# A nanobody against a ketosteroid isomerase-like protein

Our target is a ketosteroid isomerase-like protein from Actinomycetes, possibly a single domain of it. The site we will look at combines a helical surface with neighbouring strands.

Here is the target sequence: MKDARTAAEVFASHGEALGAEDLDALTANFADDAVIITPAGVKRGKEGARENFVQLFTDLPQAQWDMKTTELAGDIVFLEWEATSSKNNATHGVDTFVIRDGLIQAQTVRYALTPNA

And here is our starting binder, a nanobody of 124 residues: QVQLQESGGGLVQPGGSLRLSCAASGFNIGFFAMSWVRQAPGEGREWVSDISAIGGSIFYADSVKGRFTIARDNVKNTLYLLMDSLKSDDTAVYYCARGADPEPTEDLSDFDHWGQGTQVTVSS

Co-folded model of the target and the binder:
Amino acid sequence: MKDARTAAEVFASHGEALGAEDLDALTANFADDAVIITPAGVKRGKEGARENFVQLFTDLPQAQWDMKTTELAGDIVFLEWEATSSKNNATHGVDTFVIRDGLIQAQTVRYALTPNA
Amino acid sequence: QVQLQESGGGLVQPGGSLRLSCAASGFNIGFFAMSWVRQAPGEGREWVSDISAIGGSIFYADSVKGRFTIARDNVKNTLYLLMDSLKSDDTAVYYCARGADPEPTEDLSDFDHWGQGTQVTVSS
Repeated sequence: MKDARTAAEVFASHGEALGAEDLDALTANFADDAVIITPAGVKRGKEGARENFVQLFTDLPQAQWDMKTTELAGDIVFLEWEATSSKNNATHGVDTFVIRDGLIQAQTVRYALTPNA
Repeated sequence: QVQLQESGGGLVQPGGSLRLSCAASGFNIGFFAMSWVRQAPGEGREWVSDISAIGGSIFYADSVKGRFTIARDNVKNTLYLLMDSLKSDDTAVYYCARGADPEPTEDLSDFDHWGQGTQVTVSS
């Protein structure tokens, strides 16, 4: 059931799903007991992940993603990013992922939205 | 559908310069290792350069080090190869390739998608 994907493989899968806005593929990469932390609080599991991505795509529809910095150390992926869209732009995007046993176990994420006027 | 389309090849004199482009569609290049690979007439494919997704690390084959520069533009979803100080030995079809693993690789079997290639000819 759980495959032995590396952290790098899971991260690549996450990126493909993000670009396609594929909520099912995005949530499939999260553990059932994953912890997702944003400035708004903590959400959990695949349902929590889905809620966050629904909001993300509401704020940043069909975004063009600019992945500024990506670093991997063991199970941890660090990502800095920006995004542009018809509705908002995002700056100062920062994520940390903990990826273990082929699934995202934890994610922190923060970014600033500015309306695209 | 993942696609890679190279452009920018042509005929150039020794010492000249060219910029190759590889437009990607169906995926975001910022999440994958991306490479340039070349094939001279009658030869096998030779890895030229790689830019990793993770760490942004850049690697070059010894034969091109100091003369070629790999770069990517994640907003335009395009990979580049800036070729300076071209020599006749650089004559080849140049391919853009995507690594299946975000980690850099010189192993050609690790690339899961290839472009059609663009011809570079260096002759006087």

Every structure and outcome that follows is a model's prediction, not an experimental measurement. Numbering runs sequentially along each chain, without an antibody scheme, and residues belong to the binder unless I assign them to the target.

At the start, CDR1 lies against the target's helix and reaches a strand, CDR2 and the framework residues N74 and V75 meet the strands, and CDR3 meets the helix. Each variant is made from the best design so far, which I call the current lead.

## CDR3 and the helix

We begin with D101T, in CDR3, and predicted binding improves greatly. D101 only grazes target A8, whereas threonine rests against both A8 and E9 of the target. A plausible reading is that we remove a negative charge near a glutamate and supply a small side chain with a methyl group for packing. This variant becomes the current lead.

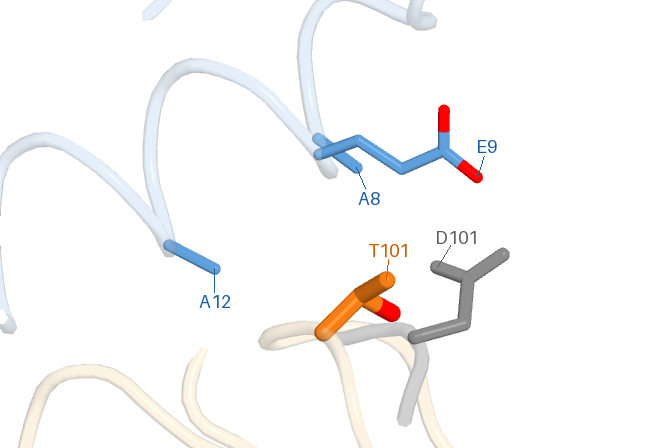
D101T beside target A8, E9 and A12, with the old side chain in gray, the new one in orange and the target's residues in blue. Throughout, dashed lines are the polar contacts of just the one model drawn; the description keeps to bonds found in a majority of the models.

## CDR1 and CDR2, between helix and strands

Given G30S/A53R, the variant is expected to fall far short of the current lead in binding. In the lead, G30 of CDR1 just reaches target M67, and A53 of CDR2 just reaches target T70. The variant cannot be placed reliably on the target, so we have no new contacts to read. Both residues grow, which suggests crowding, but this pair cannot tell us where.

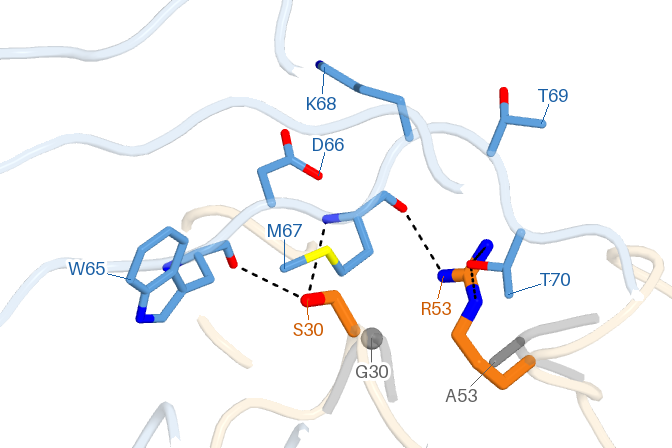
G30S/A53R along target residues W65 through T70.

The N28L/F31T variant shows much poorer predicted binding. Both positions are in CDR1: N28 lies against target W65, while F31 nestles among target F11, G15, L18 and M67, bridging helix and strand. After the mutations, no dependable pose emerges. Threonine seems too short and polar to fill that hydrophobic hollow, although the two changes are not separated here.

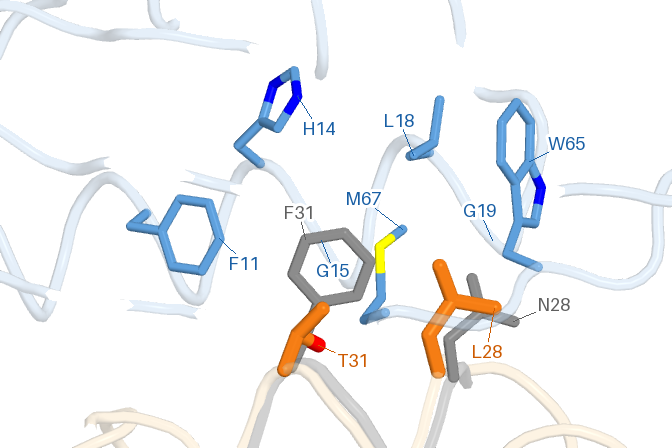
N28L/F31T with target F11, G15, L18, W65 and M67.

Judged against the current lead, the F31M variant's modelled hold on the target is far looser. Now position 31 changes alone, and that is enough to leave the pose uncertain. Methionine is hydrophobic, so greasiness is apparently insufficient. The hollow probably suits the broad, rigid ring of phenylalanine, especially over target G15, where the absence of a side chain exposes the helix backbone.

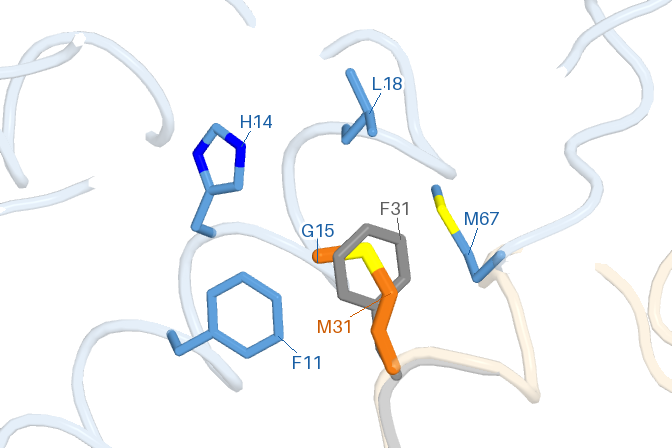
F31M among target F11, H14, G15, L18 and M67.

Next comes N28S/F31M/F32H, and computed binding worsens sharply. Besides the contacts of N28 and F31, the lead has F32 resting on target A12; the variant has no settled arrangement. Since F31M alone produces a large loss, we learn little about the serine or the histidine.

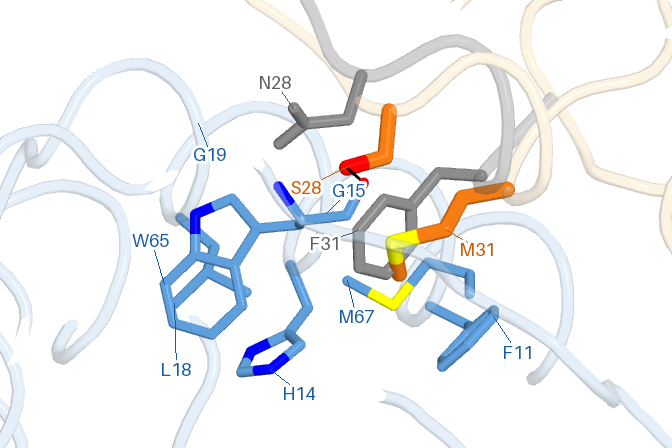
The N28S and F31M mutations near target F11, L18, W65 and M67.

With I54L/T101Y, we expect binding to fall well below that of the current lead. I54 in CDR2 contacts target T70 and L72, and T101 in CDR3 contacts target A8 and E9. Leucine moves a branch point, while tyrosine puts a large ring where a small residue fits. Either could spoil the fit, and without a trustworthy pose we cannot choose between them.

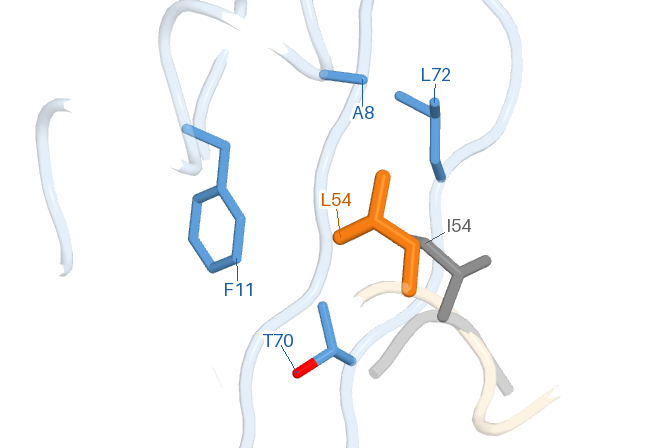
The I54L mutation with target A8, F11, T70 and L72.

## The loops along the helical face

The A33R/A100S/P102G variant shows much weaker binding in the prediction. Position 33 in CDR1 makes no lasting contact as either residue. In CDR3, serine loses the slight touch of A100 on target A12, and glycine only skims target A8, where proline sits snugly. T101 and E103 also lose target A8, while I54 picks up target A8 and F11. The binder seems to shift on the helix, though we cannot assign that to one mutation.

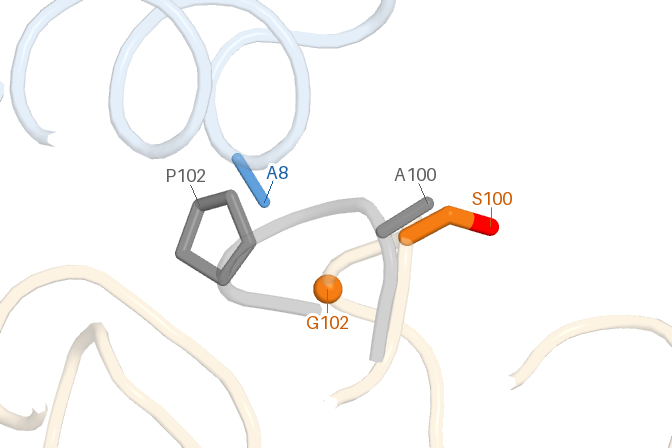
A100S and P102G near target A8, with the old binder laid onto the new pose.

Compared with the current lead, F32R/A53V/R98Y has a far looser predicted grip. The salt bridge from R98 in CDR3 to target E16 disappears, and tyrosine finds no steady partner. R32 makes its own bridge to target E16, in place of phenylalanine's contact with target A12. V53 reaches target F11 and P102 reaches target E9, but T101 and E103 lose their packing on the helix. Restoring a charge pair from another loop apparently does not make up for everything disturbed.

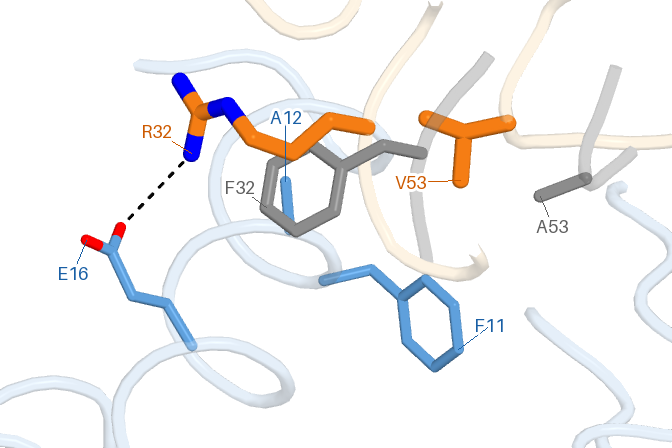
F32R and A53V with target F11, A12 and E16.

## Around target W65, M67 and T70

Now consider N28F: predicted binding holds about level. Phenylalanine keeps the contact with target W65 and adds one with target G19. The extra contact brings no clear benefit, perhaps because this spot lies at the rim of the site, where a ring would stay partly exposed. The current lead keeps N28.

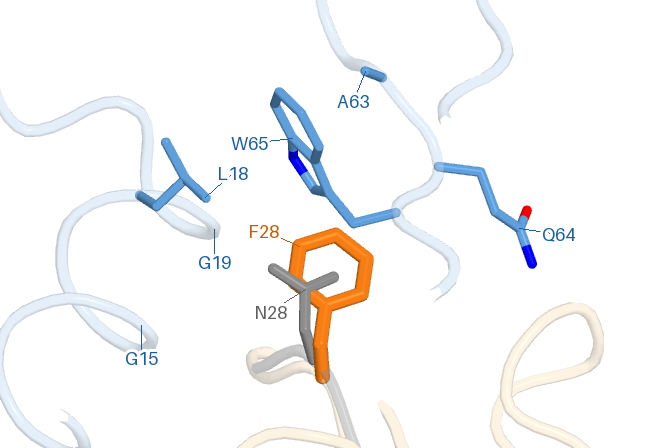
N28F beside target L18, G19, Q64 and W65.

Given A53R alone, the variant is expected to bind far less well than the current lead. Alanine sits lightly by target T70, and with arginine the binder has no reliable placement. So this mutation suffices for a large loss, without G30S. A light contact may mark a tight space, with no room for a long, charged side chain.

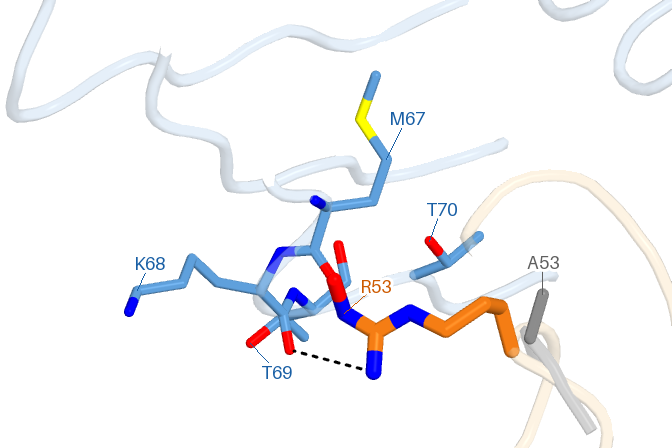
A53R beside target M67, K68, T69 and T70.

The F32M/A53Y variant shows far poorer computed binding. It removes the ring that rests on target A12 and introduces a ring by target T70, and no convincing complex results. Crowding at position 53 would fit what we see with arginine, though the loss of F32 may contribute.

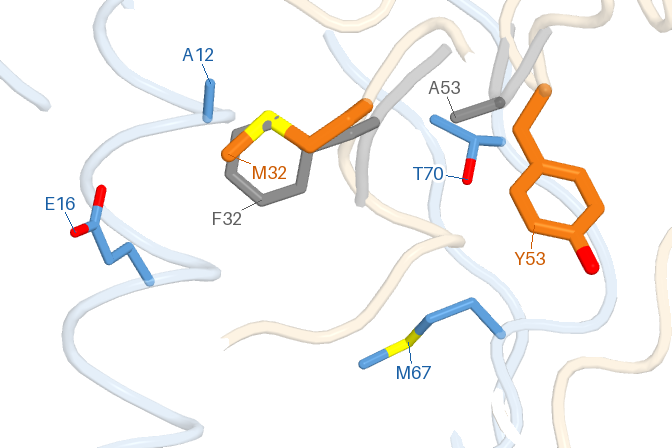
F32M/A53Y with target A12, E16, M67 and T70.

Set against the current lead, the N28L/G30M variant's predicted hold is looser. L28 contacts target G19 as well as W65, and M30 spreads over target W65, D66 and M67, where glycine only brushes the last of these. Contacts grow, so they do not explain the decline. Perhaps glycine permits a CDR1 shape that methionine strains, but neither mutation is tested alone.

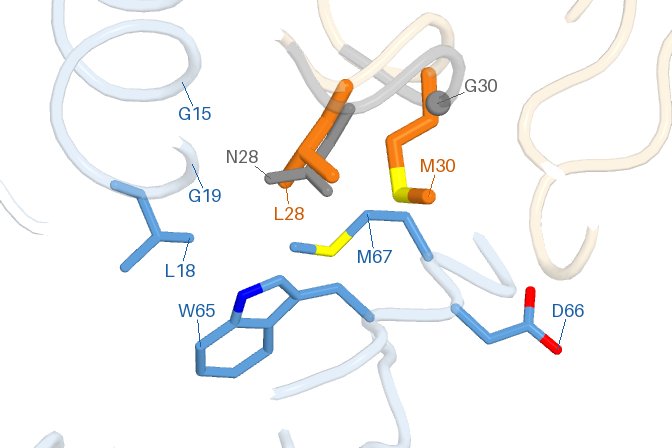
N28L/G30M with target G19, W65, D66 and M67.

We turn to F32W, and modelled binding worsens greatly. Phenylalanine lies against target A12 on the helix; with tryptophan, the pose is no longer well defined. Both are aromatic, so I infer that size and shape matter here. The larger double ring may not fit between the helix and the binder's own loops.

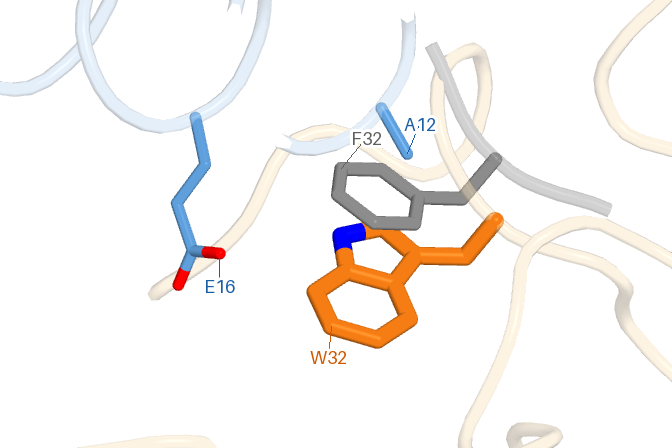
F32W next to target A12 and E16.

With G55T/R98L, the variant is expected to trail the current lead in binding by a wide margin. In the lead, G55 of CDR2 makes a backbone-to-backbone hydrogen bond with target T70, and R98 pairs with target E16. The variant's placement is uncertain, but leucine cannot form a salt bridge, and threonine may resist a backbone shape that glycine adopts easily. Either change could account for the loss.

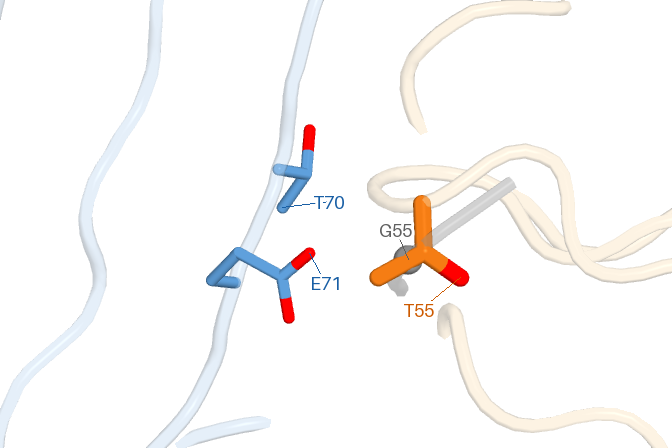
G55T near target T70 and E71, with the variant laid onto the earlier design's pose.

The N28K/A53N variant shows much poorer predicted binding. N28 normally meets target W65 and A53 lies close to target T70, but here we get no credible pose to compare. Position 28 accepts phenylalanine, so I lean toward blaming the larger, polar residue at 53, without excluding the new charge on lysine.

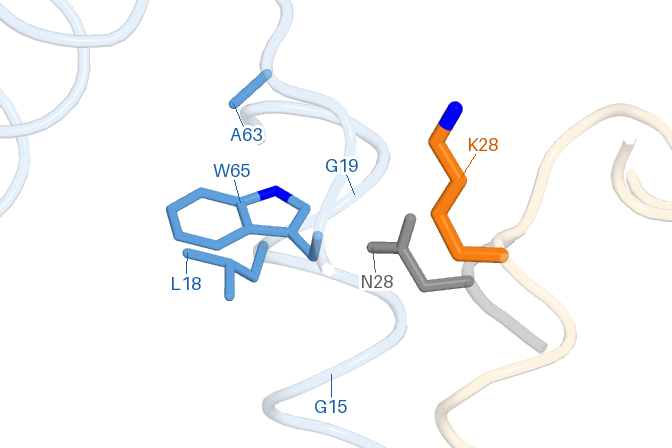
The N28K mutation near target G15, L18, G19 and W65.

Relative to the current lead, the A53L variant's computed hold is far looser. Leucine does fit against target F11 and T70, but F32 loses target A12 and T101 loses target A8, even as P102 gains target A12. The added bulk seems to lever other loops out of position. Every replacement tried at 53 is larger than alanine, and every one accompanies a large loss. Our lead still carries only D101T.

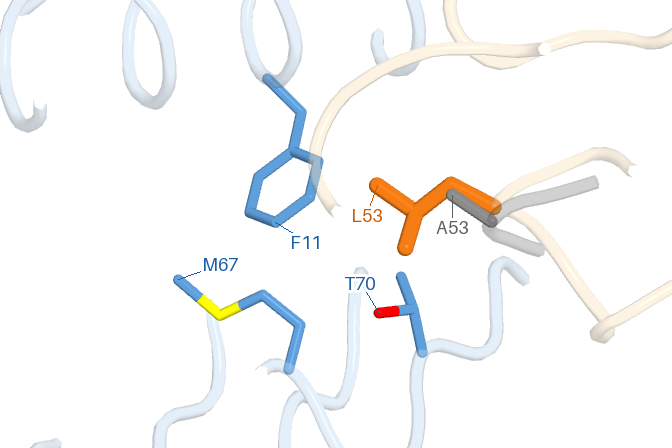
A53L among target F11, M67 and T70.

## CDR3 near target A8, and positions behind the interface

Next is I58T/E103L, and predicted binding improves. Position 58 in CDR2 has no persistent target contact before or after. Position 103 in CDR3 rests on target A8 in both designs, and leucine is a more natural partner than glutamate for alanine's methyl group. It also removes negative charge near an acidic helix. That is an attractive explanation, but I58T could contribute indirectly. Both mutations enter the current lead.

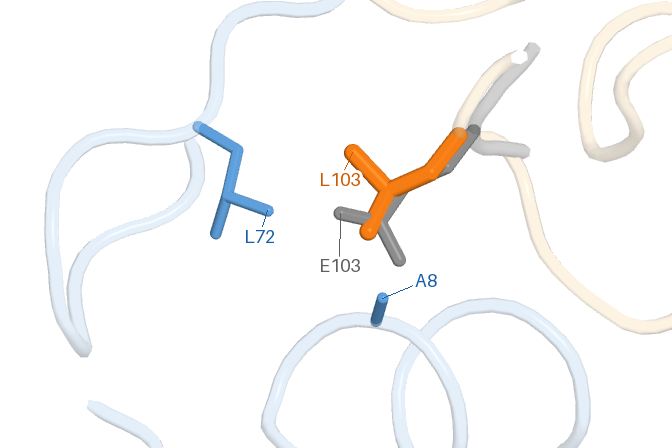
The E103L mutation with target A8 and L72.

Given I29L/A100S/P102G, the variant is expected to surpass that new lead in binding. Position 29 in CDR1 has no steady target contact either way, S100 grazes target A12 just as alanine does, and G102 gives up proline's contact with target A8. Elsewhere, N74 gains packing against target D66, and I54 loses it against target T70. These contacts do not readily explain the gain.

Recall that A100S/P102G fares badly alongside A33R. That casts suspicion on the arginine, but I29L and the I58T/E103L background also differ, so context may matter. All three mutations are carried forward.

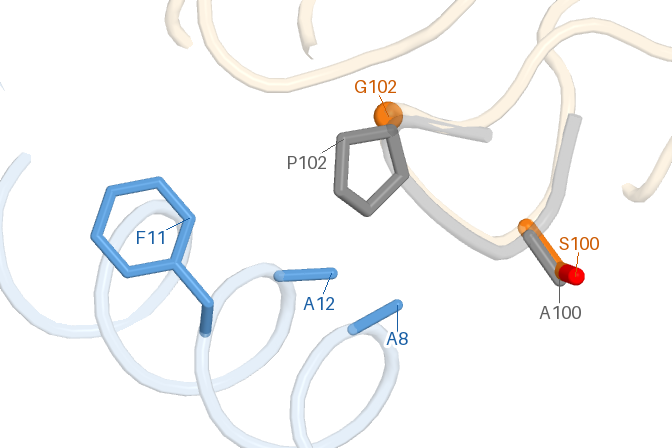
A100S and P102G with target A8, F11 and A12.

## The whole interface

The best design overall carries I29L/I58T/A100S/D101T/P102G/E103L. It is predicted to bind far better than the start, and its interface is modelled with confidence.

Here is its sequence: QVQLQESGGGLVQPGGSLRLSCAASGFNLGFFAMSWVRQAPGEGREWVSDISAIGGSTFYADSVKGRFTIARDNVKNTLYLLMDSLKSDDTAVYYCARGSTGLPTEDLSDFDHWGQGTQVTVSS

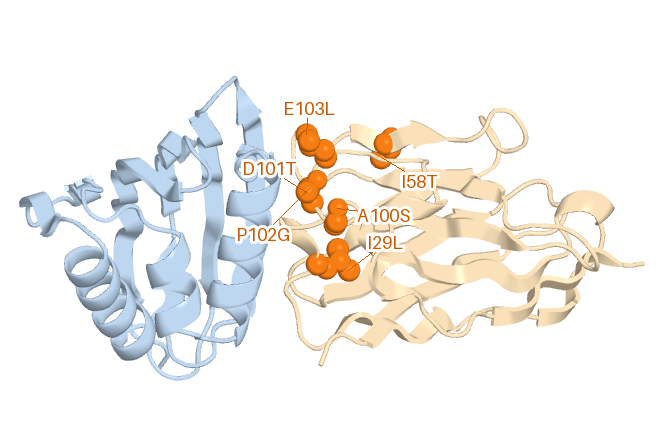
The whole final complex, with the target in pale blue, the binder in pale orange and the side chains that differ from the start as orange spheres.

So what does this target want? The predictions favor phenylalanine at binder position 31, seated among target F11, G15, L18 and M67, and another at 32, against target A12. Even methionine at the first or tryptophan at the second is costly. On the strands, the best design keeps I54 against target E71 and L72, G55 hydrogen-bonded to the backbone of target T70, and N74 and V75 against target D66, with N74 also bonding to the backbone of target M67. On the helix, it keeps R98 paired with target E16. None of these strand contacts, nor that salt bridge, is tested in isolation.

Near target A8 and E9, the predictions favor uncharged CDR3 side chains over acidic ones: threonine at 101 and, less certainly, leucine at 103. Position 28 tolerates a ring without benefiting, and glycine remains the safer choice at 30. Finally, they favor keeping alanine at 53 and avoiding bulk there, because a larger side chain can win a local contact while the loops lose their fit along the helix.